The target was a protein containing a glutaredoxin domain, and the sequence used may cover only that domain.

Target sequence: MNYVKVKVYATTTCPYCTMIADWLTDKKVAFEKILVDQDQKAAIDMVRRTGQMGVPVTEIVLKDGKSEFIIGFNQPQLAYLLGV

The site combined one face of a helix with the loops beside it and a short stretch of strand. The binder was a 122-residue nanobody, numbered here sequentially along its chain.

Starting nanobody: QVQLVESGGGLVQPGGSLRLSCAASGFISFILMRGWYRQAPGKQRELVARFIGYEDPVYADSVKGRFTISGDNAKNTVYLQMNSLKPEDTAVYYCNARRFSSHGSRGGDEYWGQGTQVTVSS

The predicted pose of the binder on its target:
Amino acid sequence: MNYVKVKVYATTTCPYCTMIADWLTDKKVAFEKILVDQDQKAAIDMVRRTGQMGVPVTEIVLKDGKSEFIIGFNQPQLAYLLGV
Amino acid sequence: QVQLVESGGGLVQPGGSLRLSCAASGFISFILMRGWYRQAPGKQRELVARFIGYEDPVYADSVKGRFTISGDNAKNTVYLQMNSLKPEDTAVYYCNARRFSSHGSRGGDEYWGQGTQVTVSS
């Protein structure tokens, strides 16, 4: 495993965000949920870093400190990067 | 629902200045991107200037150094200061706003003003 942290940028009402959280929980991957509908600074930061004006976005922080961003519920890419 | 109200357009001589304003009202929470576009007759609508969170503006090459986008968060208003105007800046200028999407991976909601005419002519 080449990652140290998983962050899911989400909103309180986002169905795909719930699906990602459930999938990560089922795969026993720990993650931090960042509610961008309750934190405008976090929303701005996500948009600047990814160019995405919407959720979900999953950030995988690698051991070298770099991040990979997965847009939407891309299960194959999530599984590949997380080694699950 | 978001309403965008533009003002400040008009007729100006080459080399002159205008300041466009765009006030936003209604449900404005999480409107994260604001900007200005323009459309000259017979041309496609093009980006003039935009920013995210009132910071890190991006400009079209043709206006860089002459136009400045800014904002007043307290008034929910965005401005376009247009200096050193040229005849080729003649266009209808539209303000634009984009809300952060809460519906999965879809893009955010987008809103447009009705447009204000800027004419640069001697």
């Amino acid at each position: 495993m080449n990652y140290v942290k998983v962050k899911v940028y989400a909103t309180t009402t986002c169905p795909y965000c719930t699906m990602i959280a459930d999938w990560l929980t089922d795969k026993k991957v720990a993650f931090e949920k960042i509610l961008v509908d309750q934190d405008q600074k976090a929303a701005i930061d996500m948009v600047r870093r990814t160019g995405q004006m919407g959720v979900p976005v999953t950030e995988i922080v690698l051991k070298d400190g770099k991040s990979e961003f997965i847009i939407g519920f891309n299960q194959p890419q999530l599984a590949y990067l997380l080694g699950v | 629902q978001v309403q965008l109200v533009e003002s400040g357009g008009g007729l100006v001589q080459p080399g002159g200045s205008l300041r466009l304003s765009c006030a936003a009202s209604g449900f404005i929470s999480f409107i994260l991107m604001r900007g200005w576009y323009r459309q000259a007759p017979g041309k496609q609508r093009e980006l003039v200037a935009r920013f995210i969170g009132y910071e890190d503006p991006v400009y079209a090459d043709s206006v860089k150094g002459r136009f400045t986008i800014s904002g007043d968060n307290a008034k929910n208003t965005v401005y376009l200061q247009m200096n050193s105007l040229k005849p080729e800046d003649t266009a209808v200028y539209y303000c634009n706003a984009r809300r952060f999407s809460s519906h999965g991976s879809r893009g955010g909601d987008e809103y447009w003003g009705q447009g204000t005419q800027v004419t640069v002519s001697s």

All structures and outcomes below came from computational prediction, and none was measured at the bench.

In the starting model, the binder's CDR1 residues F30 and L32 rested on the target helix around Q40 and A43, while I52 and E55 of CDR2 met its far end at V47 and R48. CDR3 ran along the target's M53–V55 loop, hydrogen bonding to its backbone. This design was the first baseline, and each variant was built on the baseline of the moment and compared with it.

With L32V and S101Y in place, predicted binding fell. The binder's L32 had lain against target Q40, A43 and I44, and S101 had made a backbone hydrogen bond with target M53. The variant could not be placed reliably, so either the shorter reach of valine or the bulk of tyrosine might have been responsible.

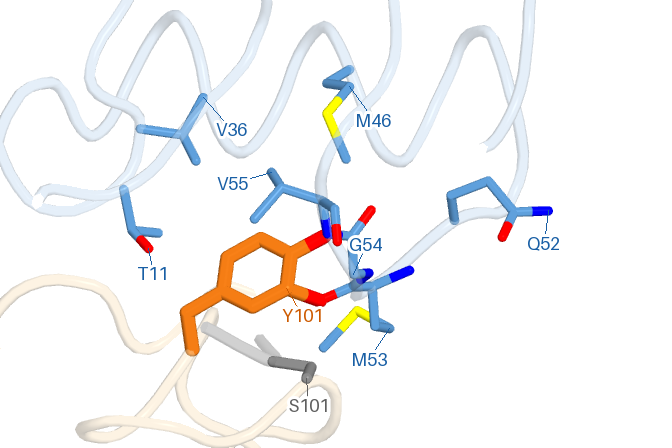
S101Y near target M53, G54 and V55, with the old side chain in gray, the new one in orange and target residues in blue. Each close-up shows one of several predicted models, with close polar atoms joined by dashes; only those that persist from model to model count as bonds in the text.

Against the target, the I52D variant was predicted to perform worse than the baseline. I52 had packed against target V47 and R48, and its backbone had hydrogen bonded to R48. An aspartate might have paired with that arginine, but no dependable pose emerged. I inferred that a charge was a poor substitute for the nonpolar contact with V47.

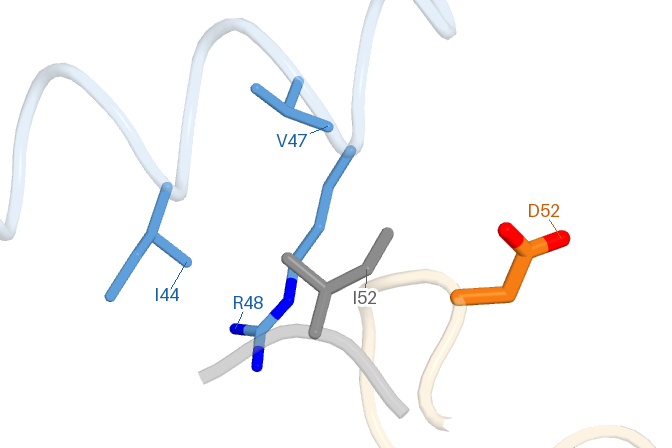
I52D beside target I44, V47 and R48, with the variant laid onto the earlier design's pose.

Relative to the baseline, I52Y weakened the modelled association. Tyrosine offered plenty of nonpolar surface for target V47, yet its placement was also uncertain. A large, rigid ring probably suited this spot on the helix less well than an aliphatic chain.

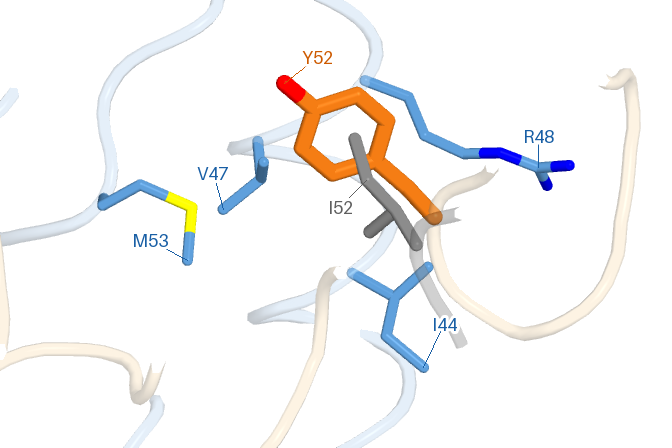
I52Y with target I44, V47, R48 and M53.

Per the model, L32S, F100I and S101I together probably impaired recognition. The binder's F100 had sat between helix and loop, touching target V36, A43, M46, V47 and M53 through V55. The edits removed that ring, made position 32 small and polar, and put a branched side chain on a backbone-bonding position. Without a trustworthy pose, I could not separate their effects.

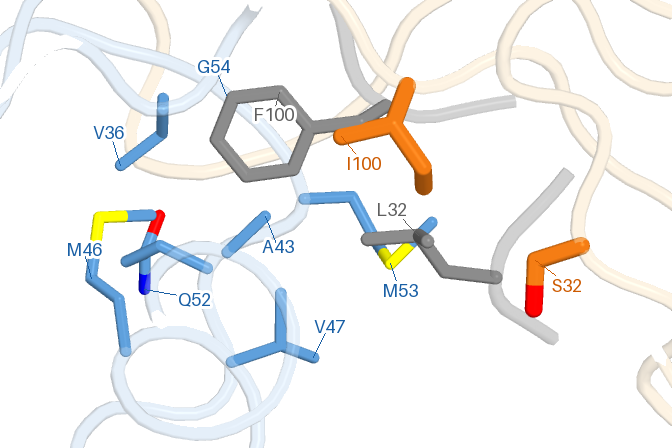
F100I and L32S near target V36, A43, M46 and M53, with the variant laid onto the earlier design's pose.

The predicted grip of the F30I, F100L and S102Y variant loosened. In the baseline, F30 had covered target D37, D39, Q40 and A43, F100 had lain between helix and loop, and S102 had touched target T11. All these contact points changed at once and the docking became uncertain, so no single edit could be blamed.

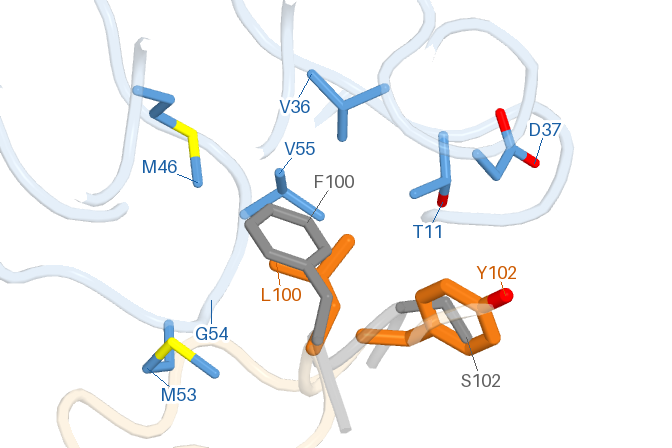
F100L and S102Y near target T11, V36, D37 and M53.

The G108R variant, set against the baseline, was predicted to be a roughly equivalent binder. G108 in CDR3 had only grazed target M53, and the arginine found no lasting partner, as might be expected at the edge of an interface. Elsewhere, the binder's S101 gained a backbone bond with target V55 and I52 lost its packing against R48. The starting design remained the baseline.

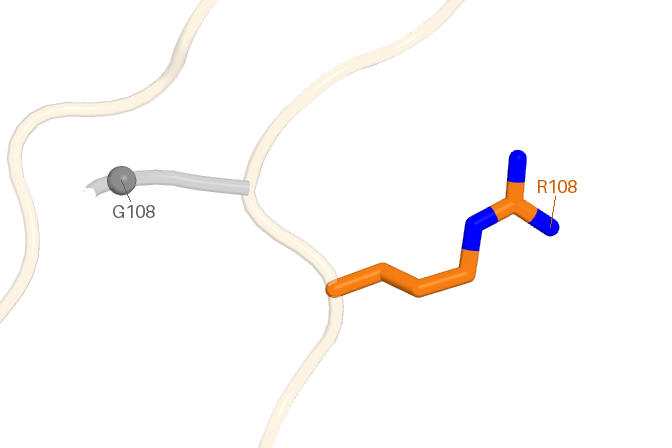
G108R, with the old binder laid onto the new pose and no target residue close enough to draw.

With F30N and G104S in place, predicted binding rose. N30 gave up the phenylalanine's contacts, while S104 kept the glycine's backbone bond to target V55. The binder's L32 lost touch with target A43, and S101 gained a backbone bond to V55, though that bond had also appeared with G108R to no benefit. Removing a greasy ring from beside the target's acidic D37 and D39 may have helped, but the contacts did not settle it. Both edits entered the baseline.

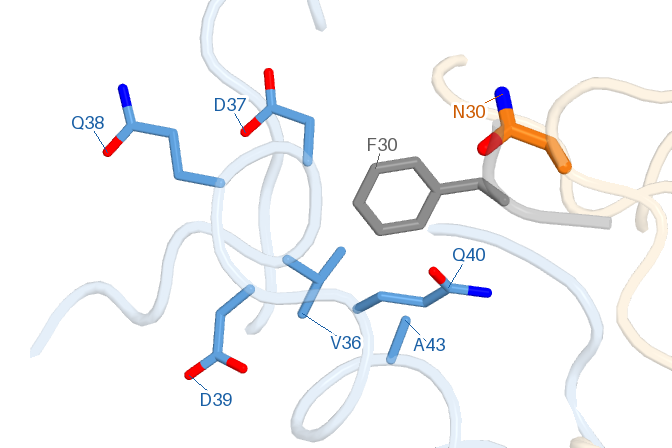
F30N beside target D37, D39, Q40 and A43.

Against the target, the I52L, H103R and S104P variant was predicted to outperform the baseline. L52 kept the isoleucine's packing on target I44 and V47 but lost the backbone bond to R48. H103 had leaned on target T13, whereas R103 bonded through its backbone to V55. Proline, which has no amide hydrogen to donate, gave up position 104's bond to V55 and settled against target P56 and I71.

The binder's S105 also gained a hydrogen bond to target Q52, N30 reached D37 and L32 regained A43, while M33 and R98 eased away from M53 and S102 lost a bond to T11. Proline may have stiffened CDR3 while adding nonpolar contact, but the credit belonged to the set, and all three edits were carried forward.

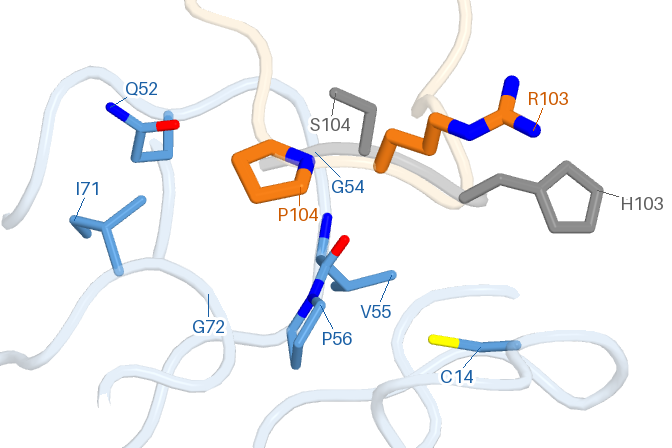
S104P and H103R near target C14, V55, P56 and I71.

Relative to the new baseline, L32H, R103K and R106E greatly weakened the predicted association. L32 had been packed against target Q40, A43 and M53, R103 had bonded to V55, and R106 had skimmed T50 through M53. No reliable pose remained. Lysine preserved the charge and could in principle make the same backbone bond, so I suspected the polar ring at 32 or the charge reversal at 106, though neither was tested alone.

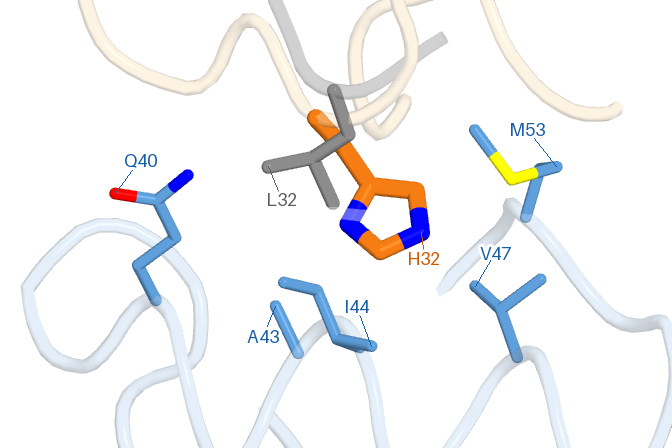
L32H with target Q40, A43, I44 and M53.

Per the model, L32F and L52F probably impaired recognition severely. F32 kept target M53 but lost Q40 and A43, while F52 still touched I44 and V47. The binder's Y54 picked up target Q40 and K41, and S102 picked up C14. However, the salt bridge from binder D56 to target R48 disappeared, as did the contacts of F100 with V55 and P104 with P56. The rings seemed to shift the binder's seating, consistent with the earlier tyrosine at 52.

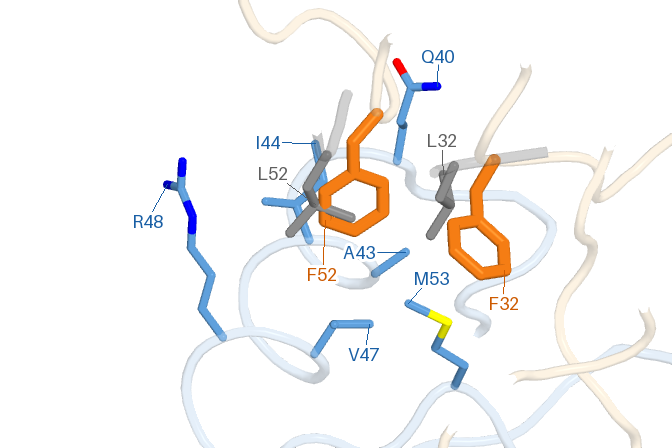
L32F and L52F against target A43, I44, V47 and M53.

The modelled grip of the R98Q variant loosened. Both arginine and glutamine merely brushed target M53, so the contacts did not explain the loss. The arginine may have mattered for its charge or for supporting the base of CDR3.

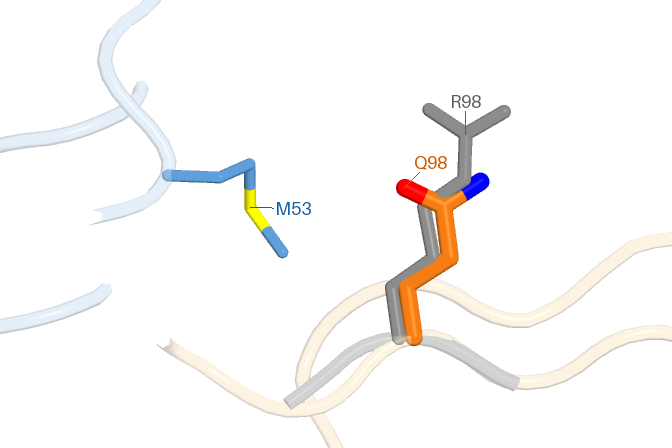
R98Q beside target M53.

The L32F and R99S variant, set against the baseline, was predicted to be a far weaker binder. L32 had bridged the target helix and M53, whereas R99 had made only glancing contact with M53, and the variant had no convincing pose. Phenylalanine at 32 had now appeared in two large losses, which cast suspicion on it without clearing R99S.

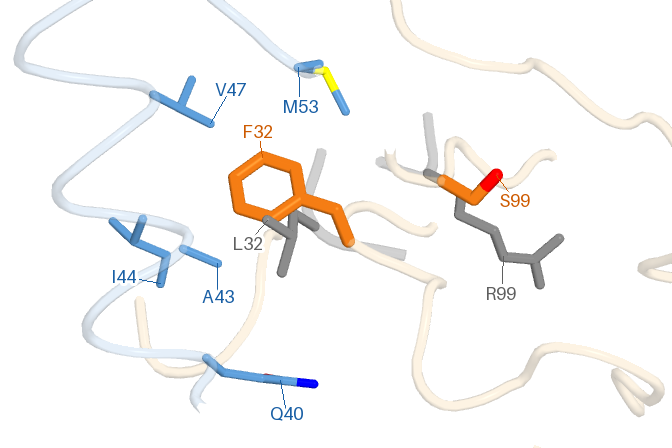
L32F and R99S, shown with target Q40, A43, I44 and M53.

With F100L alone in place, predicted binding rose sharply. The phenylalanine had touched target V36, A43, M46, V47 and M53 through V55. Leucine kept V36 and otherwise lay against T11 and D37, while the binder's L32 regained target I44. A smaller, more flexible hydrophobe probably let CDR3 and the neighboring loop seat better, despite its narrower reach. The same edit had been part of an earlier loss, but with other companions and on another background. Here its effect was isolated, and it joined the baseline.

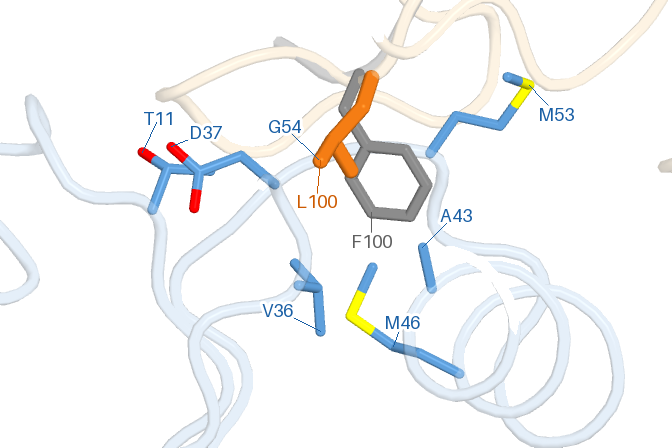
F100L among target T11, V36, D37, A43 and M53.

Against the target, the L100D and P104S variant was predicted to perform far worse than the baseline, and its pose was unresolved. Aspartate put a negative charge where leucine had met target V36 and the acidic D37, a likely mismatch. Serine removed the ring that had rested on target P56 and I71, although an earlier baseline had tolerated serine there.

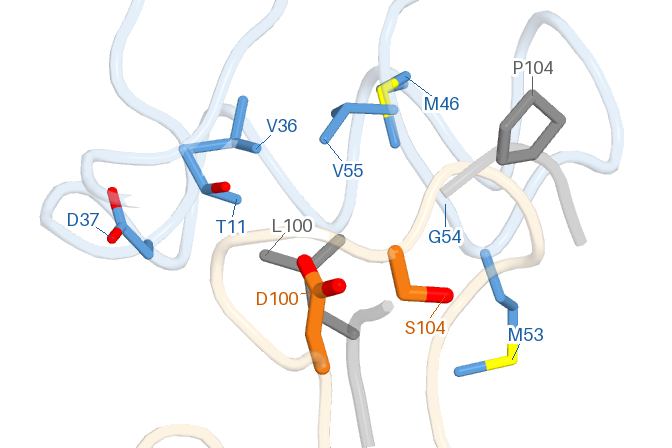
L100D and P104S, shown with target T11, V36, D37 and V55, with the variant laid onto the earlier design's pose.

Relative to the baseline, G53N and E110Q left the predicted association about the same. The binder's G53 had scarcely reached target I44, whereas N53 packed against it and hydrogen bonded to Q40. Binder I31 also bonded to Q40 and Y54 met Q40 and K41, but the D56 salt bridge to R48 was lost. Position 110 stayed clear of the target. The gains and the loss may have cancelled, and neither edit was kept.

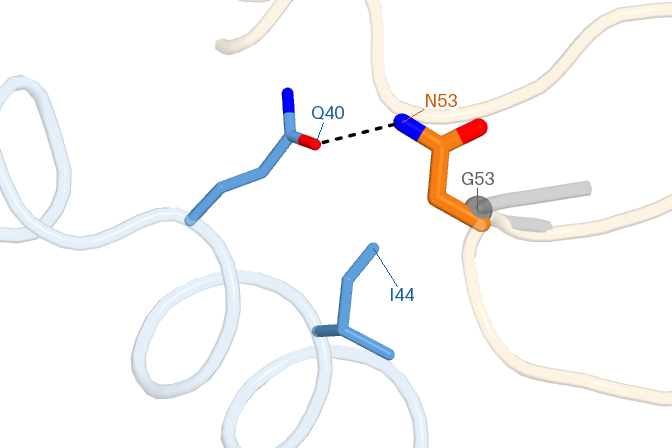
G53N beside target Q40 and I44.

Per the model, L100A, P104A and S105Y probably did severe harm to recognition, and no credible pose was found. The alanines trimmed side chains that had packed on the target's T11, V36 and D37 and on its P56 and I71. S105 had hydrogen bonded to target Q52 and to the backbone of M53 and G54, a close approach that tyrosine might have obstructed. Any of these could have contributed.

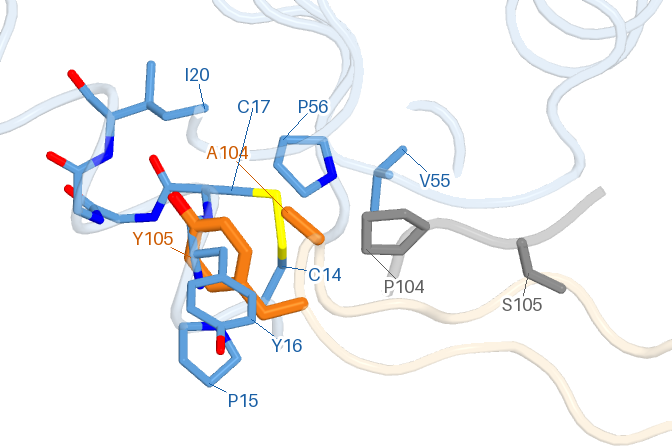
S105Y and P104A near target C14, Y16, V55 and P56, with the variant laid onto the earlier design's pose.

The predicted grip of the N30G and R98Q variant loosened greatly. Glycine lost the asparagine's contact with target D37, and Q98 only grazed M53, against which R98 had packed in this baseline. The binder's P104 slid from target I71 to G72, L32 lost I44, and S105 lost its bond to Q52. R98Q had already been unfavorable alone, but the baseline had since changed, so the share due to N30G was unclear.

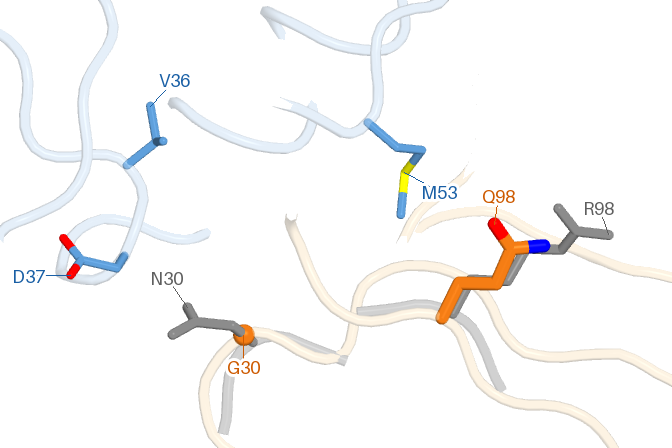
N30G and R98Q with target V36, D37 and M53.

The P57K variant, set against the baseline, was predicted to be an about equivalent binder and was not kept. Neither side chain at this CDR2 position held any steady contact with the target. The binder's L32 lost target I44 and P104 lost I71, which suggested that those particular contacts could come and go at little cost.

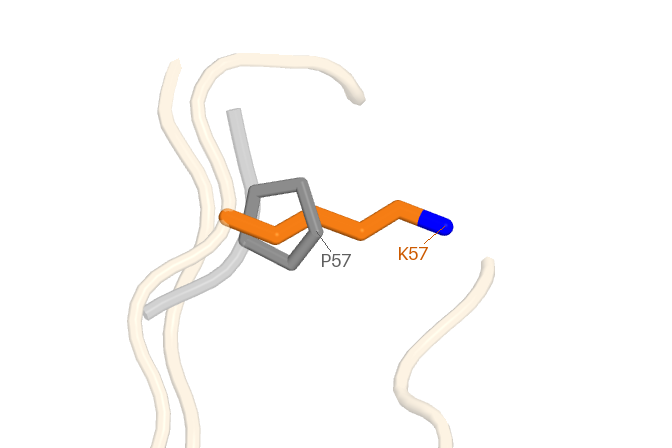
P57K, with no target residue near enough to draw.

The best design overall was the baseline reached with F100L. It differed from the start by F30N, I52L, F100L, H103R and G104P, the proline arriving by way of serine. It was predicted to bind far better than the starting nanobody, and its interface was modelled with confidence.

Final nanobody: QVQLVESGGGLVQPGGSLRLSCAASGFISNILMRGWYRQAPGKQRELVARFLGYEDPVYADSVKGRFTISGDNAKNTVYLQMNSLKPEDTAVYYCNARRLSSRPSRGGDEYWGQGTQVTVSS

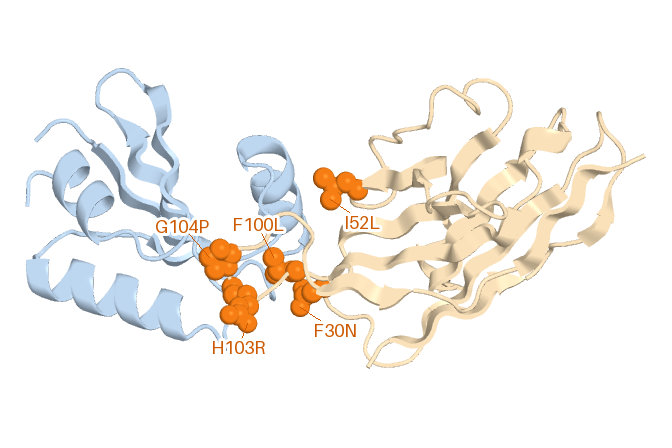
The whole final complex, with the target in pale blue, the binder in pale orange and the side chains that differ from the start as orange spheres.

For this target, the predictions favored a CDR3 whose backbone, at binder positions 101, 103 and 105, hydrogen bonded along target M53–V55. Around it they favored leucine at 100 against T11, V36 and D37, which was the clearest single gain, and proline at 104 against P56 and I71. Small serines at 101, 102 and 105 and arginine at 98, beside target M53, were best left in place.

On the target helix, they favored medium aliphatic side chains, with binder L32 against A43, I44 and nearby M53, and L52 against I44 and V47. At the rim, polar N30 met target D37, and acidic E55 and D56 paired with target R48.

They disfavored aspartate or tyrosine at 52 and glutamine at 98, each tested alone. Evidence from combined edits also argued, less firmly, against replacing L32, putting aspartate or alanine at 100, or adding bulk at 101, 102 or 105. Edits at the outlying positions 57 and 108 brought no predicted benefit.